# Side-chain swaps in a minibinder against UDP-2,3-diacylglucosamine hydrolase

The target was UDP-2,3-diacylglucosamine hydrolase from Gammaproteobacteria.

Target sequence: MITHFISDLHLSDEQPQLLRLFTHYLEQYAPRADRLYILGDLFEVWIGDDYQPQWLMPFTHQLNNLAEQGTSLYFCHGNRDFLLGNNYAKQANLKLLPEYSTIDLFGQSVLLCHGDTLCTDDTAYQDFRQQVRSEQWQQEFLSLPVEQRLAIVNNYRQQSKQATAEKSQEIMDVNADEVSHTFQHNDVEVMIHGHTHRPAIHRTEKDNTSLQRIVLSDWRDYGQYLEADSGIISSFHFDTKSRWDDPDIPSFSISD

Starting binder sequence: SDEEIDEEILRRMKIAAMFLNPNFDKVVEIFRNEGVDAVLEYAKKESPEMYNVFKEIVEEVRR

Backbone model:
């Protein structure tokens, strides 16, 4: 069984290179996987399933076709695309995941999440997250005309850009105590997440137990995907011309 | 009715304030006590992004 993990593509029509990278991934690499886990922020913004611009349509068809040809697709909501709903998921053949999911990789239990819940030092974001993840709030926002939703989000993005001079360098990292609690609470020794744009493997020894936290990269001039095959976890970068080993995430054997 | 229009304006302003200004309780307070024009003046002083969205909300709902 071959499993892929991606996150933080931040697709939009303002970043056509990212669209080309995703097309390339879906054509060349994704078909090898039996399962694909998308750990949030696939899209830079999602304002509701009733707004599907033309640039999105080819990807919706490609995702559905990939699933019909044997790759099961799973999606976990990120902080940009938390409004992605059941109607779109059905069209794209995505199985929506809860905030935390545990899967089996070669006999190892692995915890999956987007990673934004681990950033507990960002108390303003955590308060915002709690409100916008409520059903009541989402129903109220989705009741607005699409043009009003676009105006709100576009001004929010403009405000966020003006507040930060260096975009990715200002994403708050995870809180170490929350990470430790999350391992313990979920009774897992391996975690995969995105969000922080700080790709790495973090290894911690605790009570003769090795804990591993794998952080996925955001997509920029190159894409990134994690591949689990035959007990080996490998990370690859690629562009439209070539693929190479990820310098931030060396391949490793997942424990039996 | 004018009351229904004002309630719809306030509803949309509260949603927008969640994204644009974490002090949305202040927006509700000003709206209830002083009305929509006072909210627009508050927004103008606080944030051009908030003012732009609030102005568009008022224009759209009153259309």

All structures and all effects of sequence changes were computed predictions, not measurements.

## The binder helices and their periphery

The first mutant, M50Q, increased predicted affinity and became the working design. Position 50 lay in binder helix 4, where neither methionine nor glutamine kept a consistent contact with the target, so the contacts did not explain the gain. A polar amide may have suited this site better than a nonpolar side chain.

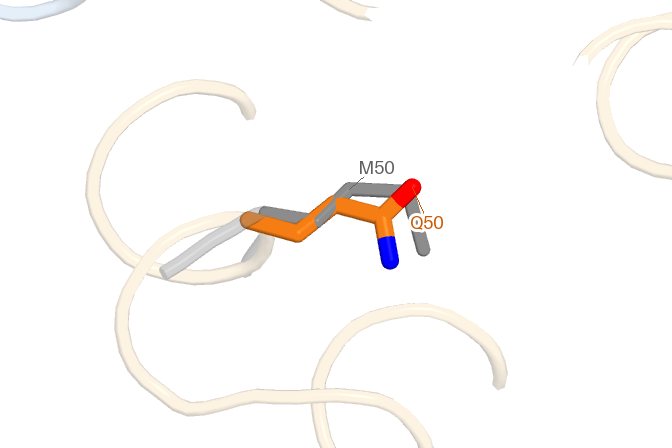
M50Q, with the old side chain in gray and the new in orange; target residues, blue in close-ups, were too distant to be drawn here. Throughout, dashed lines are the polar contacts of just the one model drawn; the discussion ignores those that don't recur across predictions.

I15V/N23D/E56L ranked better than the working design, and all three swaps were kept. In helix 1, Val15 retained the packing of isoleucine against target Glu140, Phe141 and Leu144 and also reached Trp137. In helix 4, Glu56 had only grazed target Gln148 and Ala151, whereas Leu56 rested against Gln148. Loop position 23 had no lasting contact in either form. Elsewhere, binder Asn52 gained a hydrogen bond to target Asn155 and binder Val53 met target Ala151, although binder Glu60 came near the like charge of target Glu147. Helix 4 may have seated more closely, but no single swap could be credited.

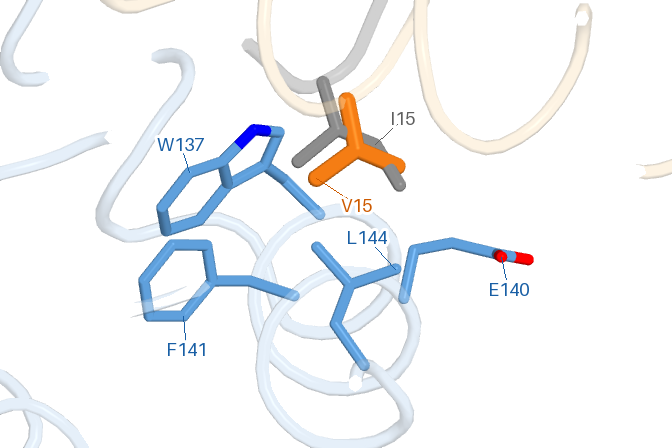
The I15V swap with target Trp137, Glu140, Phe141 and Leu144.

With E7A, predicted affinity rose, and the swap joined the working design. Neither glutamate nor alanine at this helix 1 position engaged the target, though binder Glu49 gained packing against target Gln158. The benefit was probably indirect: alanine favors helices, and it removed a charge from an acidic stretch of the binder.

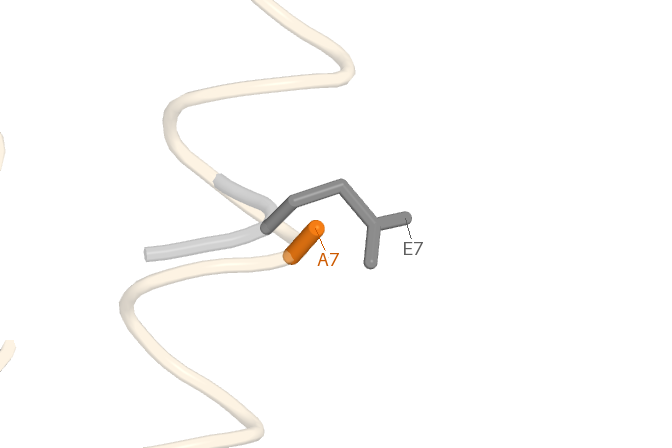
The E7A swap, with no target residue near enough to be drawn.

R11E/I57A/E60D ranked far worse and was discarded. In the working design, Arg11 of helix 1 had brushed target Glu140 and Ser143. In helix 4, Ile57 had lightly touched target Gln148, and Glu60 had packed against and hydrogen-bonded to that same residue. The mutant could not be placed reliably on the target, so its contacts were unknown. Repulsion between binder Glu11 and target Glu140, loss of isoleucine's bulk and aspartate's shorter reach were all plausible causes, but could not be separated.

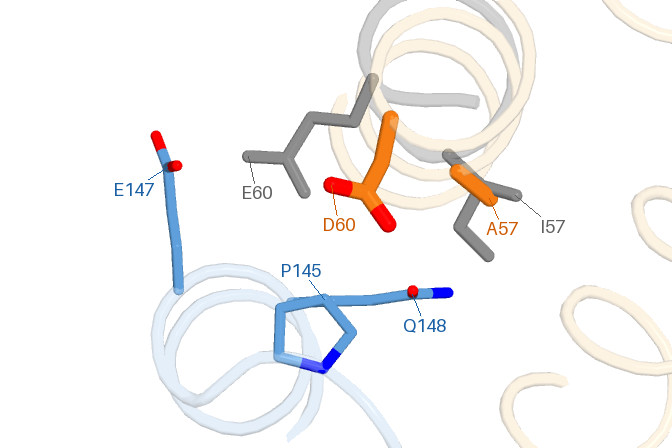
The E60D and I57A swaps with target Pro145, Glu147 and Gln148.

## The contact face of helix 1

R12V caused a large fall in predicted affinity, so arginine stayed. Binder Arg12 had lain against target Leu144 and Gln148 and formed a hydrogen bond with the latter, while Val12 kept only Leu144. Arginine offers a long aliphatic stem ending in hydrogen-bond donors, and the short, branched valine apparently replaced only part of the stem. The hydrogen bonds from the binder Leu20 backbone to target Gln159 and from binder Asn52 to target Asn155 also disappeared, as did the packing of binder Glu49 against target Gln158, suggesting a wider shift.

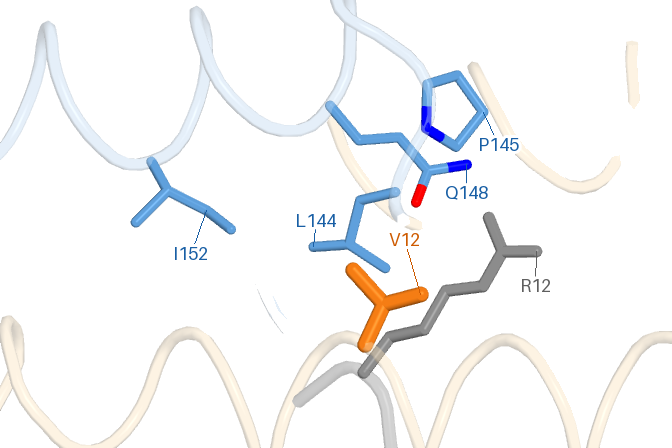
The R12V swap with target Leu144, Pro145, Gln148 and Ile152.

F19D was predicted to destabilize the complex severely and was rejected. Binder Phe19 had nestled among target Phe128, Trp137, Phe141, Ile152 and Tyr156, a hydrophobic and largely aromatic pocket. With aspartate, no dependable binding arrangement emerged. The swap presumably both removed the ring's packing and introduced a charge that would be costly to bury.

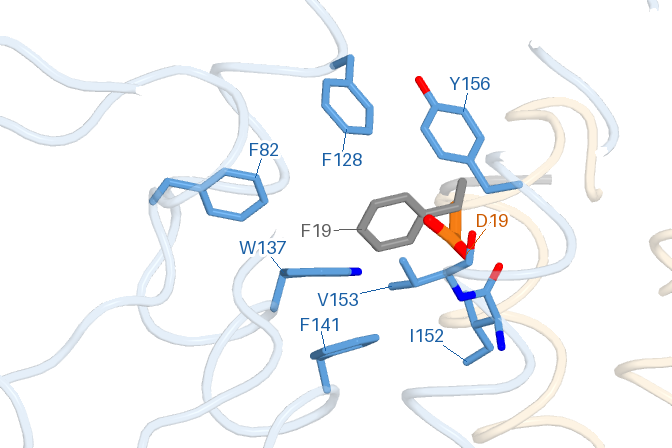
The F19D mutant laid onto the working design's pose, with target residues including Phe128, Trp137, Phe141, Ile152 and Tyr156.

## The contact face of helix 4

Predicted affinity decreased sharply with R32K/L56D, and neither swap was retained. Position 32, in helix 2, had no persistent target contact with either side chain. Binder Leu56 had by now packed against both target Glu147 and Gln148, but Asp56 only skimmed Gln148. Binder Arg12 lost its packing against target Gln148, binder Met18 left target Phe128, and the Leu20 backbone hydrogen bond was lost. Gains elsewhere, including a hydrogen bond from binder Arg11 to target Ser143, did not compensate. A carboxylate beside target Glu147 seemed the likelier cause, although L56D was not tested alone.

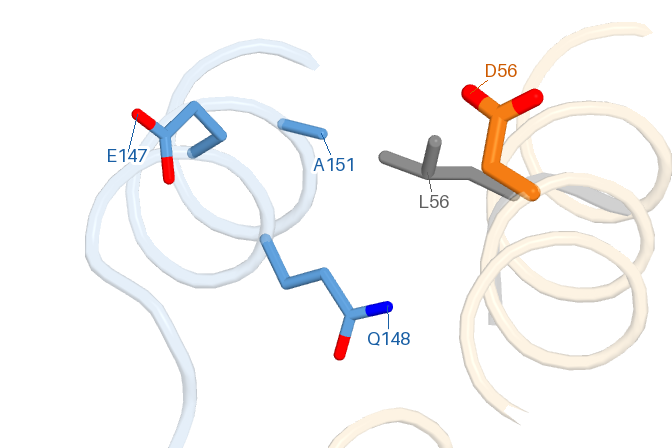
The L56D swap with target Glu147, Gln148 and Ala151.

The E49G mutant ranked far below the working design and was dropped. Binder Glu49 had extended along target Asn155, Gln158 and Gln159, whereas glycine made only glancing contact with Asn155. The hydrogen bonds made by binder Leu20 and Asn52 vanished, along with the contact between binder Met18 and target Phe128. Removing the side chain probably left this amide-rich patch unsupported, and glycine may also have loosened helix 4.

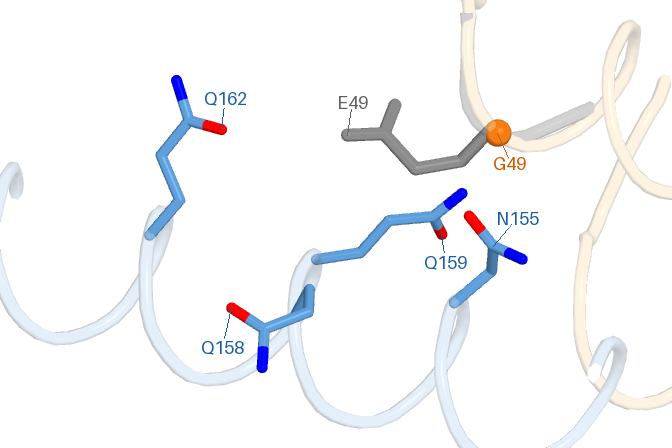
The E49G swap with target Asn155, Gln158, Gln159 and Gln162.

S47H/E49T/E60N greatly decreased predicted affinity and was not carried forward. Binder loop residue Ser47 had grazed target Gln159, but histidine found no regular partner. Thr49 made a backbone hydrogen bond to target Asn155 in place of glutamate's broader packing, while Asn60 preserved both the packing and the hydrogen bond with target Gln148. Binder Leu20 and Asn52 again lost their hydrogen bonds. The resemblance to E49G suggested that position 49 needed a longer side chain, though the other swaps may have contributed.

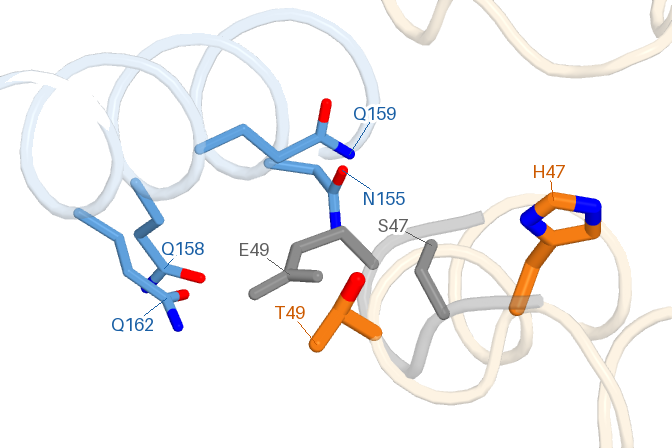
The E49T and S47H swaps with target Asn155, Gln158, Gln159 and Gln162.

## Positions flanking target Gln148

R12M was predicted to destabilize the complex strongly and was set aside. Where binder Arg12 had contacted target Leu144 and Gln148, the methionine mutant gave no trustworthy placement. Methionine is long and flexible but lacks arginine's charge and hydrogen-bond donors. Together with R12V, this suggested that nonpolar packing alone was insufficient at this helix 1 position.

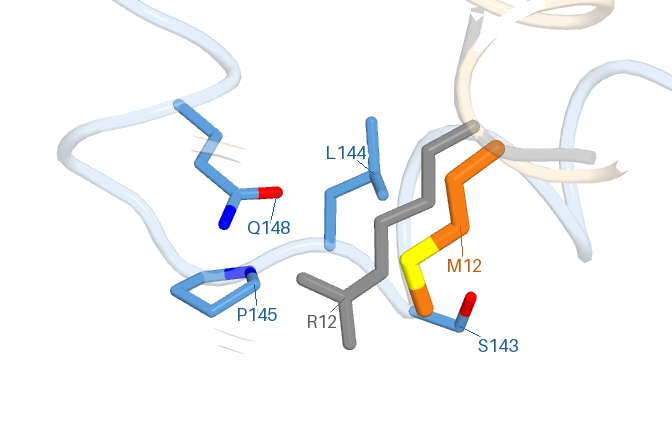
The R12M swap with target Ser143, Leu144, Pro145 and Gln148.

For L56K, predicted affinity fell steeply, and leucine was retained. Binder Leu56 had rested against target Glu147 and Gln148. Lysine might in principle have paired with that glutamate, but the mutant's position on the target was too uncertain to assign contacts. Designs with glutamate, aspartate or lysine here all ranked below their leucine counterparts, although only lysine was compared in isolation. The site probably favored nonpolar packing against the carbon stems of the target's polar side chains.

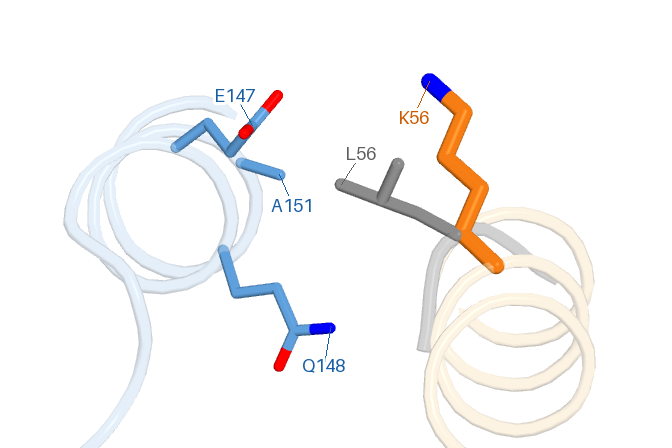
The L56K swap with target Glu147, Gln148 and Ala151.

## The hydrophobic center and its polar rim

M18L/N52Y ranked much worse, leaving the working design unchanged. In helix 1, Met18 had spanned target Phe128, Gln131, Val132 and Trp137, while the branched leucine reached only Gln131 and Trp137. In helix 4, Tyr52 leaned on target Ala151 and gave up asparagine's hydrogen bond to Asn155. Binder Arg12, Phe19 and Glu49 also lost packing against target Gln148, Phe141 and Gln158, respectively. Either leucine's shorter reach or tyrosine's bulk could have disturbed the fit.

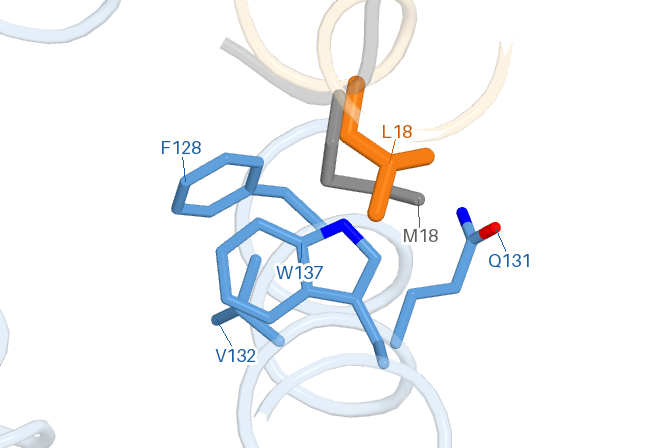
The M18L swap with target Phe128, Gln131, Val132 and Trp137.

E60R left predicted affinity essentially unchanged and was not adopted. In helix 4, Arg60 replaced the like-charge approach to target Glu147 with a salt bridge, but surrendered glutamate's packing and hydrogen bond with target Gln148. Binder Arg11 gained a hydrogen bond to target Ser143, and binder Val15 regained packing against target Leu144. The gains and losses may have cancelled, so that an attractive charge pair brought no net benefit.

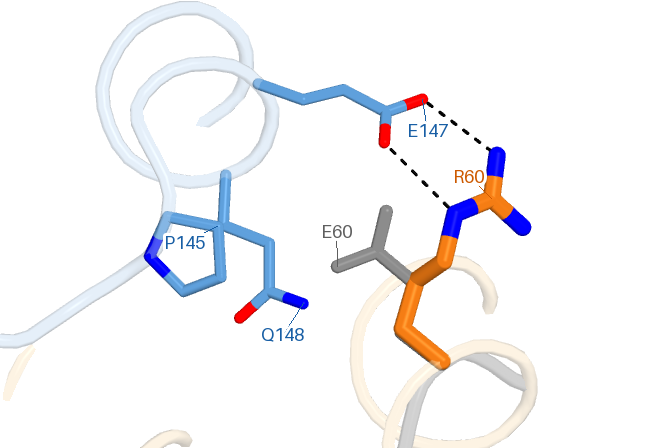
The E60R swap with target Pro145, Glu147 and Gln148.

A large decrease in predicted affinity followed A16Q, which was rejected. The methyl group of binder Ala16, in helix 1, had sat directly against target Ile152, and the glutamine mutant yielded no reliable complex. There was probably too little room for a longer, polar side chain where the helices met.

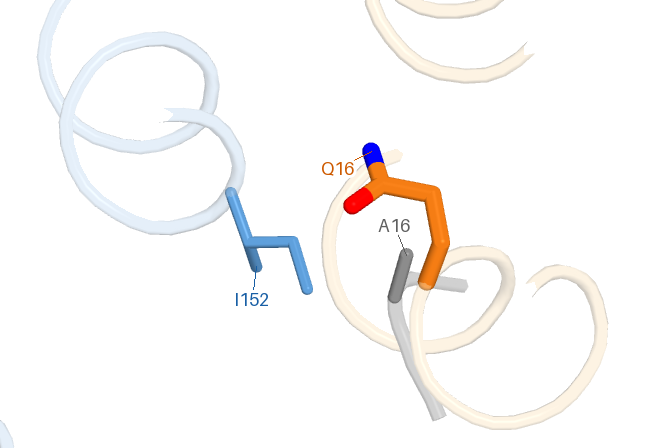
The A16Q swap with target Ile152.

F24W/E60S was predicted to stabilize the complex, and both swaps entered the working design. Neither aromatic residue at position 24, in helix 2, made a sustained target contact. Ser60 no longer packed against target Gln148 but kept the hydrogen bond to it, without placing a negative charge beside target Glu147. Relief of that repulsion was a plausible explanation, although tryptophan could also have helped through the binder's own fold, and the swaps were not tested separately.

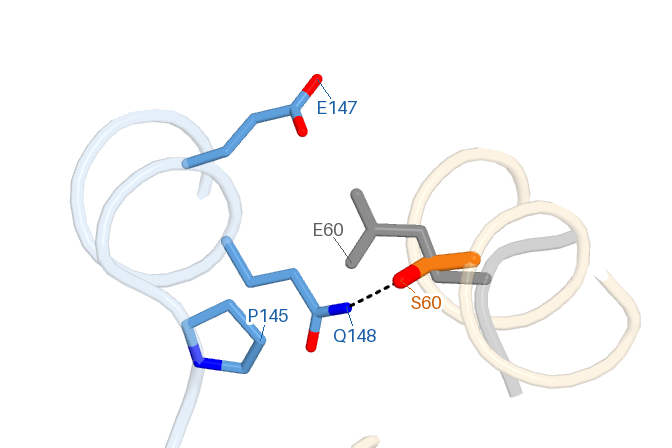
The E60S swap with target Pro145, Glu147 and Gln148.

## The interface as a whole

The best design overall carried E7A/I15V/N23D/F24W/M50Q/E56L/E60S. It ranked far better than the starting binder, and its interface was predicted with confidence.

Final binder sequence: SDEEIDAEILRRMKVAAMFLNPDWDKVVEIFRNEGVDAVLEYAKKESPEQYNVFKLIVESVRR

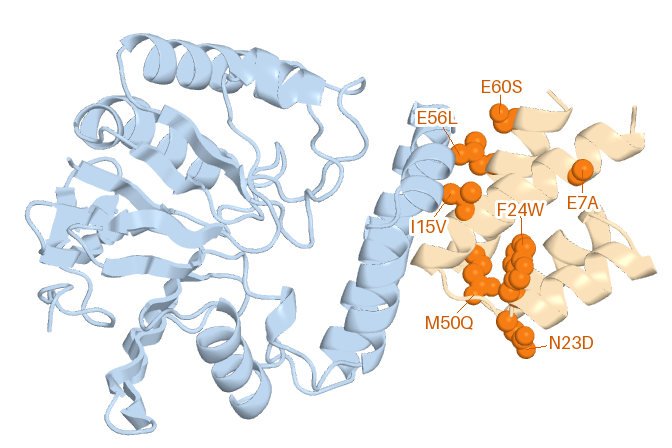
The whole final complex, with the target in pale blue, the binder in pale orange and the side chains that differ from the start as orange spheres.

The predictions favored a closely fitted nonpolar face on binder helix 1. This comprised an aromatic ring at position 19 in the pocket lined by target Phe128, Trp137, Phe141, Ile152 and Tyr156, a flexible methionine at 18, a branched hydrophobic residue at 15 and a small alanine at 16. At the edge of this face they favored Arg12, which combined packing with a hydrogen bond to target Gln148.

On helix 4, they favored a long side chain such as Glu49 along target Asn155, Gln158 and Gln159, a hydrogen-bonding Asn52, and nonpolar Val53 and Leu56. Position 60 was more tolerant, and the best design held a small, neutral hydrogen-bonding residue there. The preferences at 15, 18, 52 and 60 rested wholly or partly on combined swaps, and Leu20 and Val53 were never varied. Swaps without direct contacts, at positions 7 and 50, also raised predicted affinity.

The predictions disfavored charge at binder positions 19 and 56, a larger polar residue at 16, nonpolar replacements at 12 and short side chains at 49. Several poorly ranked mutants also lost the hydrogen bonds from the binder Leu20 backbone to target Gln159 and from binder Asn52 to target Asn155, which marked these as contacts worth preserving.